# Varying a nanobody against a PIN domain-containing protein

The target was a PIN domain-containing protein from the TACK group.

Target sequence: MALLENDTIFAYLNEYDPNHATAERIFQKLEKGDIQVEISSVSLIEMELIYRSEKMEDKLLKHLAAVAALPNVKYIALTPDVAVASVYLRQTLNLTFFDSHYAATALNLDRTIISFDKAYDKVPGLTRIKPDTI

Starting nanobody, numbered sequentially along the chain: EVQLVESGGGLVQPGGSLTLSCAASGSIFRIILMAWYRQAPGKKRELVAGINSGGSTNYMDSVKGRFTISRDNAKNSVYLQMNSLRAEDTAVYYCTALASSRDRPGVHLYWGQGTLVTVSS

Predicted structure:
């Protein structure tokens, strides 16, 4: 069971995203139960912060509710150990704030992450699954 | 559990050299990364150098060209060669590892007890 990164969720929620078709196929498989994924609770916070900064507050409730209603998702709460690991990864690998949280979360689970972002490839022990291969 | 033991600290004159060693032991399942941090009196603890399992390294700017981190995967050990030492390098040096153990699930950050390096004439 892989951790689903927000970049795939955002690609799904925005029909004009160049990766929308890829994300749509993933979410169709998720709806059918062909795959199961994990989503970090931090992902929901990142979504809110991005929607506020992009002046998309009018869509936030609808999109959060849609994500919360997804079947075959296990939500993963942030733990202190994951928070510590995220800071360590950020310092040692120069990951961005949220990328470090998702990498630390995945390392504490099945060590797999679904993402378009090549930054995860530099995290030892973490396997990135390209969304177009699902 | 995983334990980290540093060695090699001591008193050295400016311009001198020291090699710090750190051995990881215990119920190790997998080591992700190892790094050296240091803390001088009255200052924040700071990353000095890190090395991943594939050998890629990262250094703080003030030590680049003077310090070299290396590892021995067979011994689960990491080394810090410190050359051209300066008074500003005086600190307690801590070995760290992001690792998993056979004793419990997950990945955790482990710290050694520290080894003192004093650069003084």
């Amino acid at each position: 069971m892989a951790l689903l990164e927000n970049d795939t969720i955002f690609a799904y929620l925005n029909e004009y995203d160049p990766n929308h078709a890829t994300a749509e196929r993933i979410f169709q498989k998720l709806e059918k139960g062909d795959i199961q994924v994990e989503i970090s609770s931090v992902s929901l916070i990142e979504m809110e912060l991005i929607y506020r900064s992009e002046k998309m507050e009018d869509k936030l409730l609808k999109h959060l509710a849609a994500v919360a209603a997804l079947p075959n998702v296990k939500y993963i709460a942030l733990t202190p150990d994951v928070a510590v690991a995220s800071v360590y990864l950020r310092q040692t690998l120069n990951l961005t704030f949220f990328d470090s949280h998702y990498a630390a979360t995945a390392l504490n689970l099945d060590r797999t992450i679904i993402s378009f972002d090549k930054a995860y490839d530099k995290v030892p022990g973490l396997t990135r699954i390209k969304p177009d291969t699902i | 559990e995983v334990q980290l033991v540093e060695s090699g600290g001591g008193l050295v004159q400016p311009g001198g050299s020291l090699t710090l060693s750190c051995a990881a032991s215990g119920s190790i399942f997998r080591i992700i990364l190892m790094a050296w941090y240091r803390q001088a009196p009255g200052k924040k603890r700071e990353l000095v150098a890190g090395i991943n399992s594939g050998g890629s390294t990262n250094y703080m700017d003030s030590v680049k060209g003077r310090f070299t981190i290396s590892r021995d995967n067979a011994k689960n050990s990491v080394y810090l060669q410190m050359n051209s030492l300066r008074a500003e390098d005086t600190a307690v040096y801590y070995c760290t590892a992001l690792a998993s153990s056979r004793d419990r699930p997950g990945v955790h950050l482990y710290w050694g007890q520290g080894t003192l390096v004093t650069v003084s004439s």

The structures and binding effects that follow, however plausible, were computed rather than measured.

## I32L

Introducing I32L was predicted to leave binding about where it was. In the starting design, our first parent, I32 of the binder's CDR1 rested against target P124. Leucine offered the same greasy bulk with different branching, but the variant could not be placed reliably, and the parent stayed.

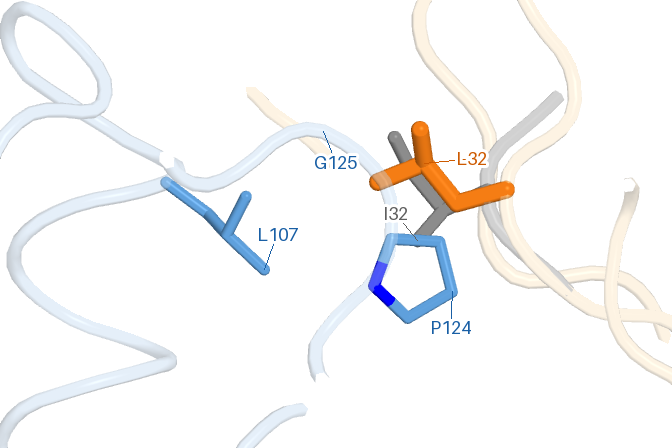
I32L near target L107, P124 and G125, with the old side chain gray, the new one orange and target residues blue. These views use one predicted model apiece and draw its polar contacts as dashes; some don't hold up in repeat predictions, and the text doesn't count them.

## L109I

The L109I variant was expected to bind less tightly than the parent. Over in CDR3, binder L109 lay against V84 and Y88 on a target helix. Branching closer to the backbone may have spoiled that fit, though the new geometry was uncertain. Leucine was kept.

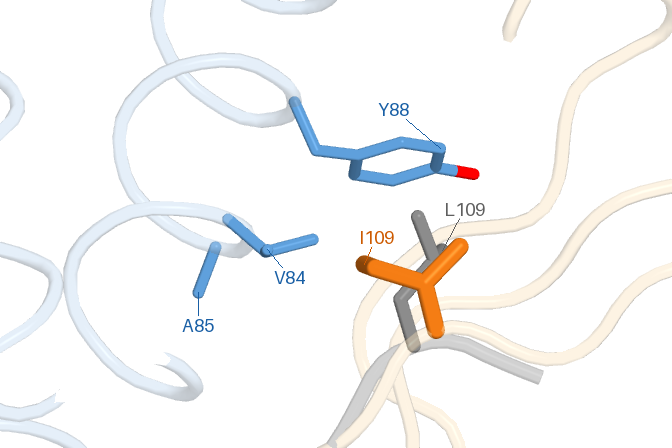
L109I beside target V84, A85 and Y88.

## L33I

The L33I variant, set against the parent, was a roughly equivalent binder in the prediction. Binder L33, in CDR1, touched target Y88 and T92. Isoleucine kept these and added target L93, while binder L47 gained target Q91. The extra contacts brought no clear benefit, so the parent remained.

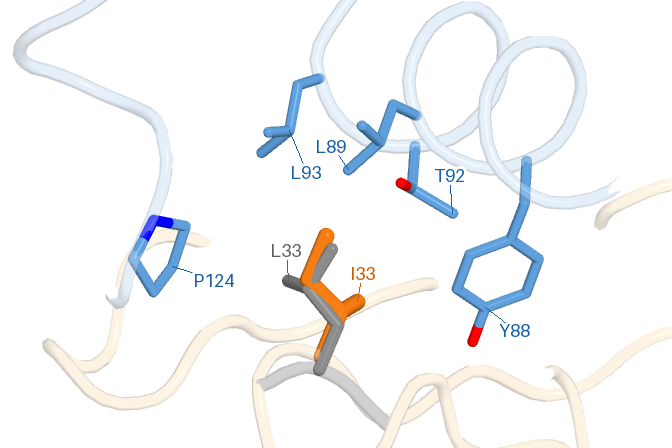
L33I among target Y88, L89, T92, L93 and P124.

## V107L

Introducing V107L left predicted binding essentially intact. Binder V107, in CDR3, leaned on the target's L107 and hydrogen-bonded through its backbone to target N108. Leucine did the same, as one might expect of a modestly larger hydrophobic side chain. Valine stayed.

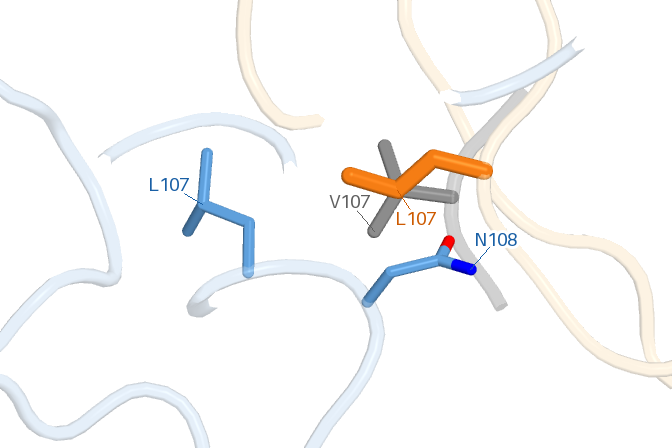
The binder's V107L replacement with target L107 and N108.

## L109N

The L109N variant was expected to hold the target less tightly than the parent did, and was set aside. Its placement was unreliable, but consider the chemistry: a small polar amide would probably cover target V84 and Y88 less well than the binder's leucine had.

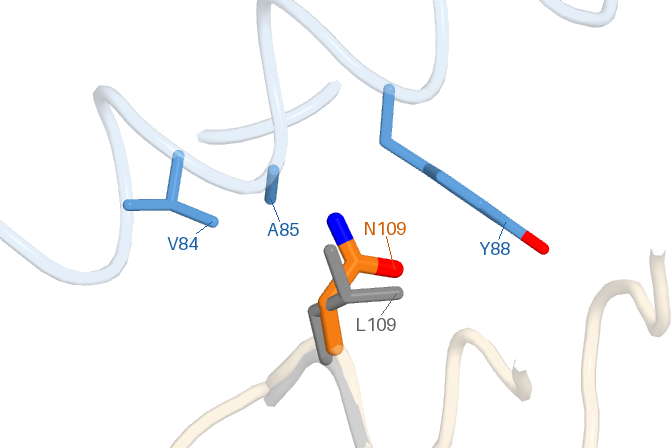
L109N laid onto the parent's pose, with target V84, A85 and Y88.

## G106E

Set against the parent, the G106E variant was computed to bind about equally well. Binder G106, in CDR3, only grazed target N108. Where the glutamate would sit was unresolved, so there was no evidence that its charge found a partner. Glycine was retained.

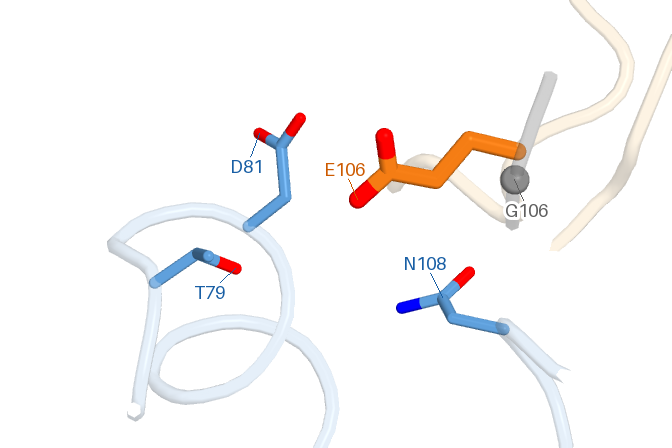
G106E near target T79, D81 and N108.

## R30E

Introducing R30E was predicted to raise binding greatly. Binder R30, in CDR1, had merely brushed target G125, whereas glutamate formed a salt bridge with R111 in a target loop. Notice the reversal of charge: it plausibly turned repulsion between nearby arginines into attraction. This variant became the parent.

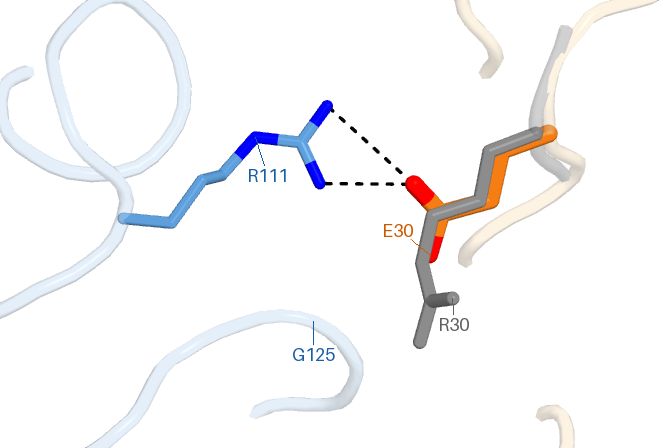
R30E with target R111 and G125.

## L109F

The L109F variant was expected to bind less tightly than the new parent. Phenylalanine still met target V84 and Y88, as leucine had, but binder L33 lost the contact it now made with target L93. Perhaps the rigid ring shifted the nanobody along the helix. The replacement was dropped.

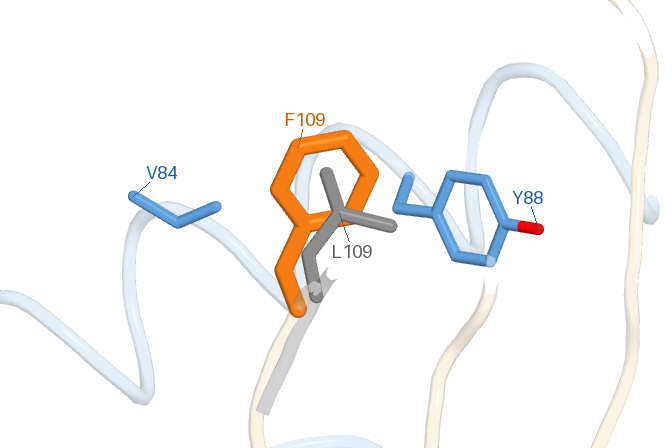
L109F against target V84 and Y88.

## S53N

The S53N variant, compared with the parent, was modelled as a similar binder. Serine and asparagine alike only skimmed target P124 from CDR2. Exchanging small polar groups at the rim apparently mattered little, and serine stayed.

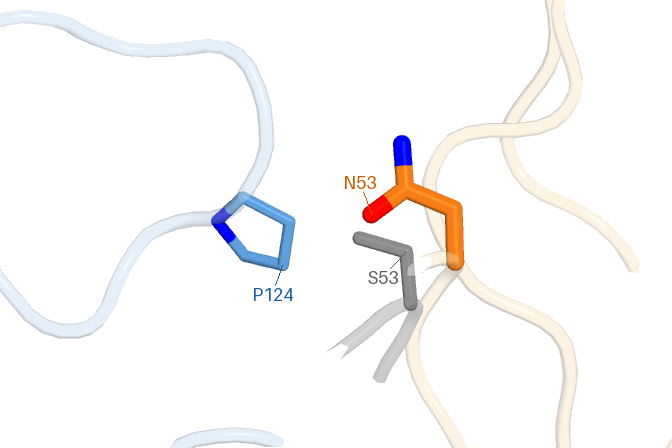
S53N beside target P124.

## A35R

Introducing A35R lowered predicted binding sharply. Binder A35, in CDR1, sat against target Y88 and hydrogen-bonded to it through the backbone. No dependable arrangement emerged with arginine, but such a snug site probably had no room for a long, charged side chain. Alanine was kept.

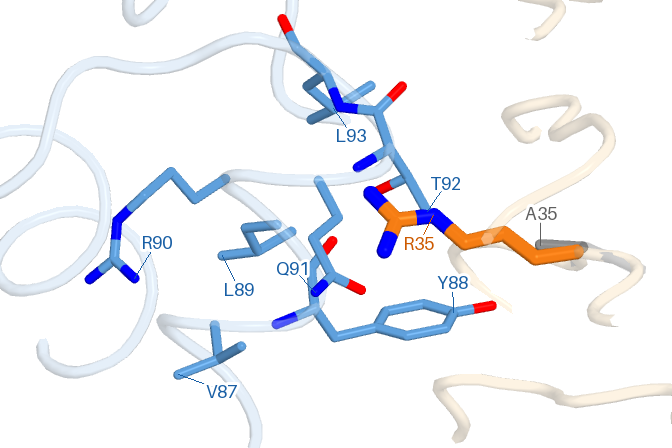
A35R laid onto the parent's pose, with target residues V87 through L93.

## L109I on the R30E parent

The L109I variant was again expected to bind less tightly than its parent. This time we could see the contacts: isoleucine kept target V84 and Y88 and added A85. Meanwhile, binder L98 lost target A85, and binder H108 lost its hydrogen bond to target D81. The local gain seemed to come at its neighbors' expense, and leucine remained.

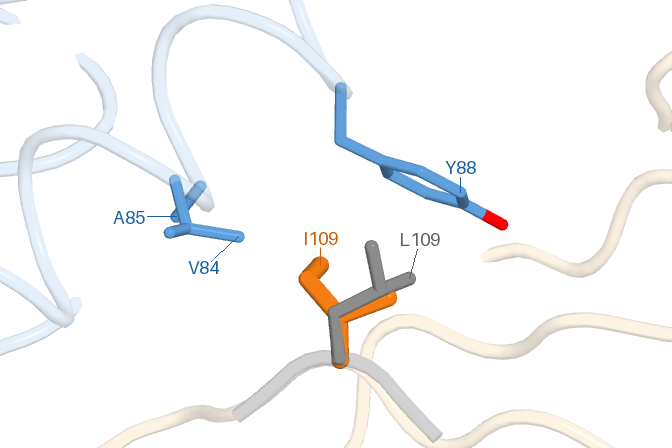
L109I with target V84, A85 and Y88.

## I32L on the R30E parent

The I32L variant, set against this parent, was a stronger predicted binder. Isoleucine had touched target P124, while leucine reached target L107 as well, bridging these nonpolar residues. Recall that the same replacement had made little difference in the starting design. One possibility is that the salt bridge from binder E30 held CDR1 where leucine could be useful. R30E+I32L became the parent.

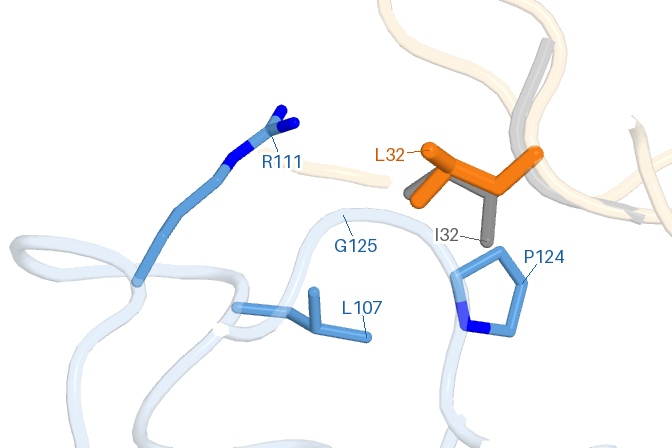
I32L among target L107, R111, P124 and G125.

## L32M

Introducing L32M was predicted to weaken binding substantially. Methionine retained target P124 but gave up target L107. Although hydrophobic, it is slender and flexible, and it probably could not fill the space as leucine's forked tip did. Leucine stayed.

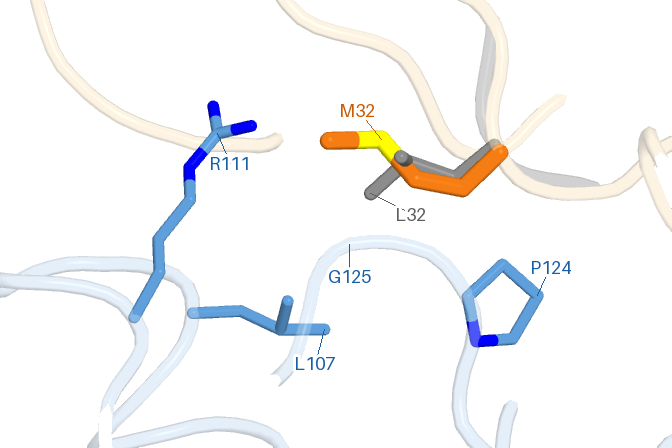
L32M near target L107, R111, P124 and G125.

## V107W

The V107W variant was expected to bind far less tightly than the parent. Tryptophan preserved valine's packing against target L107 and its backbone hydrogen bond to target N108. It even added packing against N108 and a hydrogen bond to the backbone of target L107. The contacts therefore did not explain the result, though accommodating so large a ring may have carried a cost. Valine was kept.

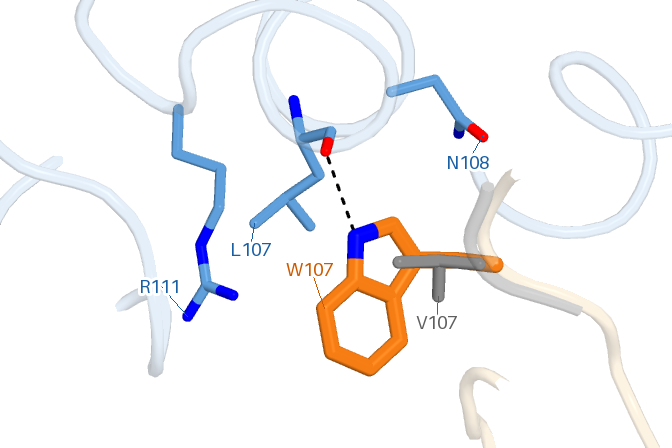
The binder's V107W replacement with target L107, N108 and R111.

## L33I on the R30E+I32L parent

Against this parent, the L33I variant was computed to be a stronger binder. Binder L33 now touched target Y88, L93 and P124, and isoleucine held on to these while adding target T92. Its branch near the backbone may have suited the end of that helix. Since the replacement had earlier been neutral, the benefit seemed to depend on the neighboring CDR1 changes. R30E+I32L+L33I became the parent.

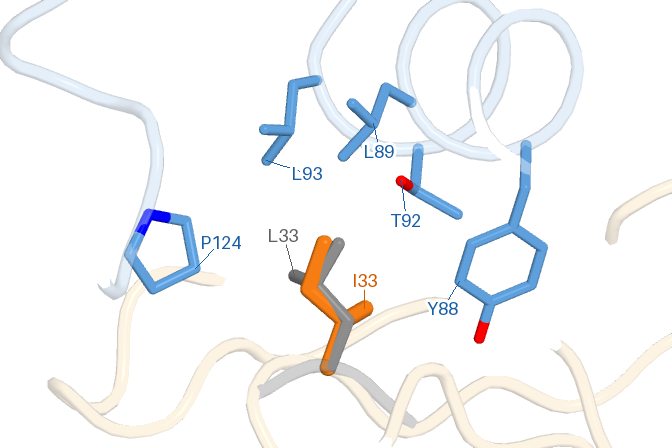
L33I surrounded by target Y88, L89, T92, L93 and P124.

## L98V

Introducing L98V cut predicted binding steeply. Binder L98, in CDR3, spanned target A85, Y88 and L89, whereas valine reached only Y88. Shortening the side chain by a carbon likely left a gap over this hydrophobic face of the helix. Leucine was retained.

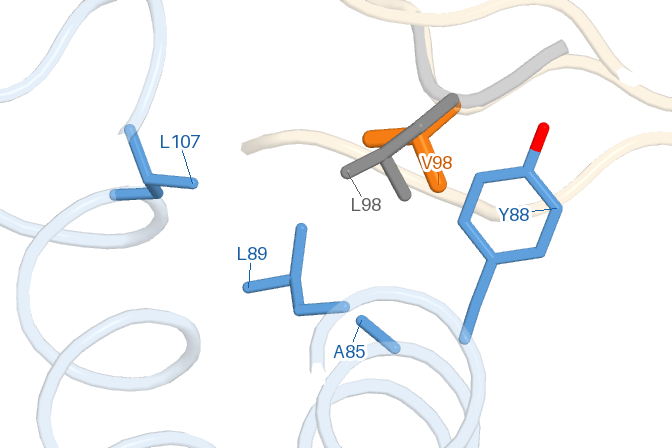
L98V with target A85, Y88, L89 and L107.

## L32M on the R30E+I32L+L33I parent

The L32M variant was expected to bind less tightly than the parent, which was kept. Once more, methionine touched target P124 but missed target L107. The penalty was milder than before, but it supported the idea that this site favored leucine's particular shape.

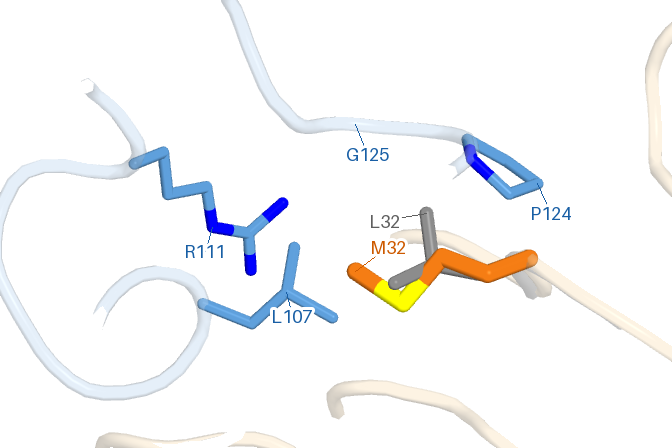
L32M beside target L107, R111, P124 and G125.

## R30E+I32L+L33I and the target's preferences

The best design overall was R30E+I32L+L33I. It was predicted to bind far better than the start, and its interface was modelled with confidence.

Final sequence: EVQLVESGGGLVQPGGSLTLSCAASGSIFEILIMAWYRQAPGKKRELVAGINSGGSTNYMDSVKGRFTISRDNAKNSVYLQMNSLRAEDTAVYYCTALASSRDRPGVHLYWGQGTLVTVSS

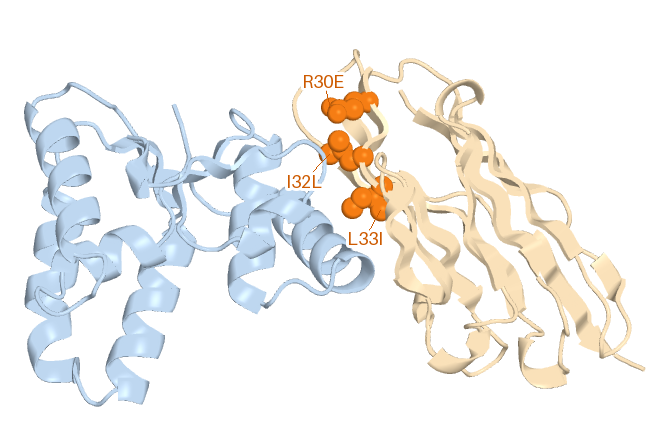
The whole final complex, with the target pale blue, the binder pale orange and the R30E+I32L+L33I side chains as orange spheres.

So what did this target want? The modelled interface centered on target Y88, surrounded by binder I33, A35, Y37, T96, L98 and L109. Polar contacts came from binder residues that were never varied, including Y37 to target Q91, T96 to target Y88, H108 to target D81, and N58 to the backbone of target Q91 and T92.

In the binder's CDR1, the predictions favored a negative charge at 30 facing target R111, leucine at 32 across target L107 and P124, isoleucine at 33, and a small residue at 35. The preferences at 32 and 33 over the starting residues appeared only in parents that already carried E30. In CDR3, they favored leucine at 98 and 109, with valine or leucine at 107. The replacements tried at binder positions 53 and 106, on the rim, made little difference.

They argued against arginine at binder positions 30 and 35, methionine at 32, the shorter valine at 98, tryptophan at 107, and isoleucine, asparagine or phenylalanine at 109. Above all, the predictions favored a complementary charge beside closely fitted aliphatic side chains, whose shape counted for more than added bulk or extra contacts.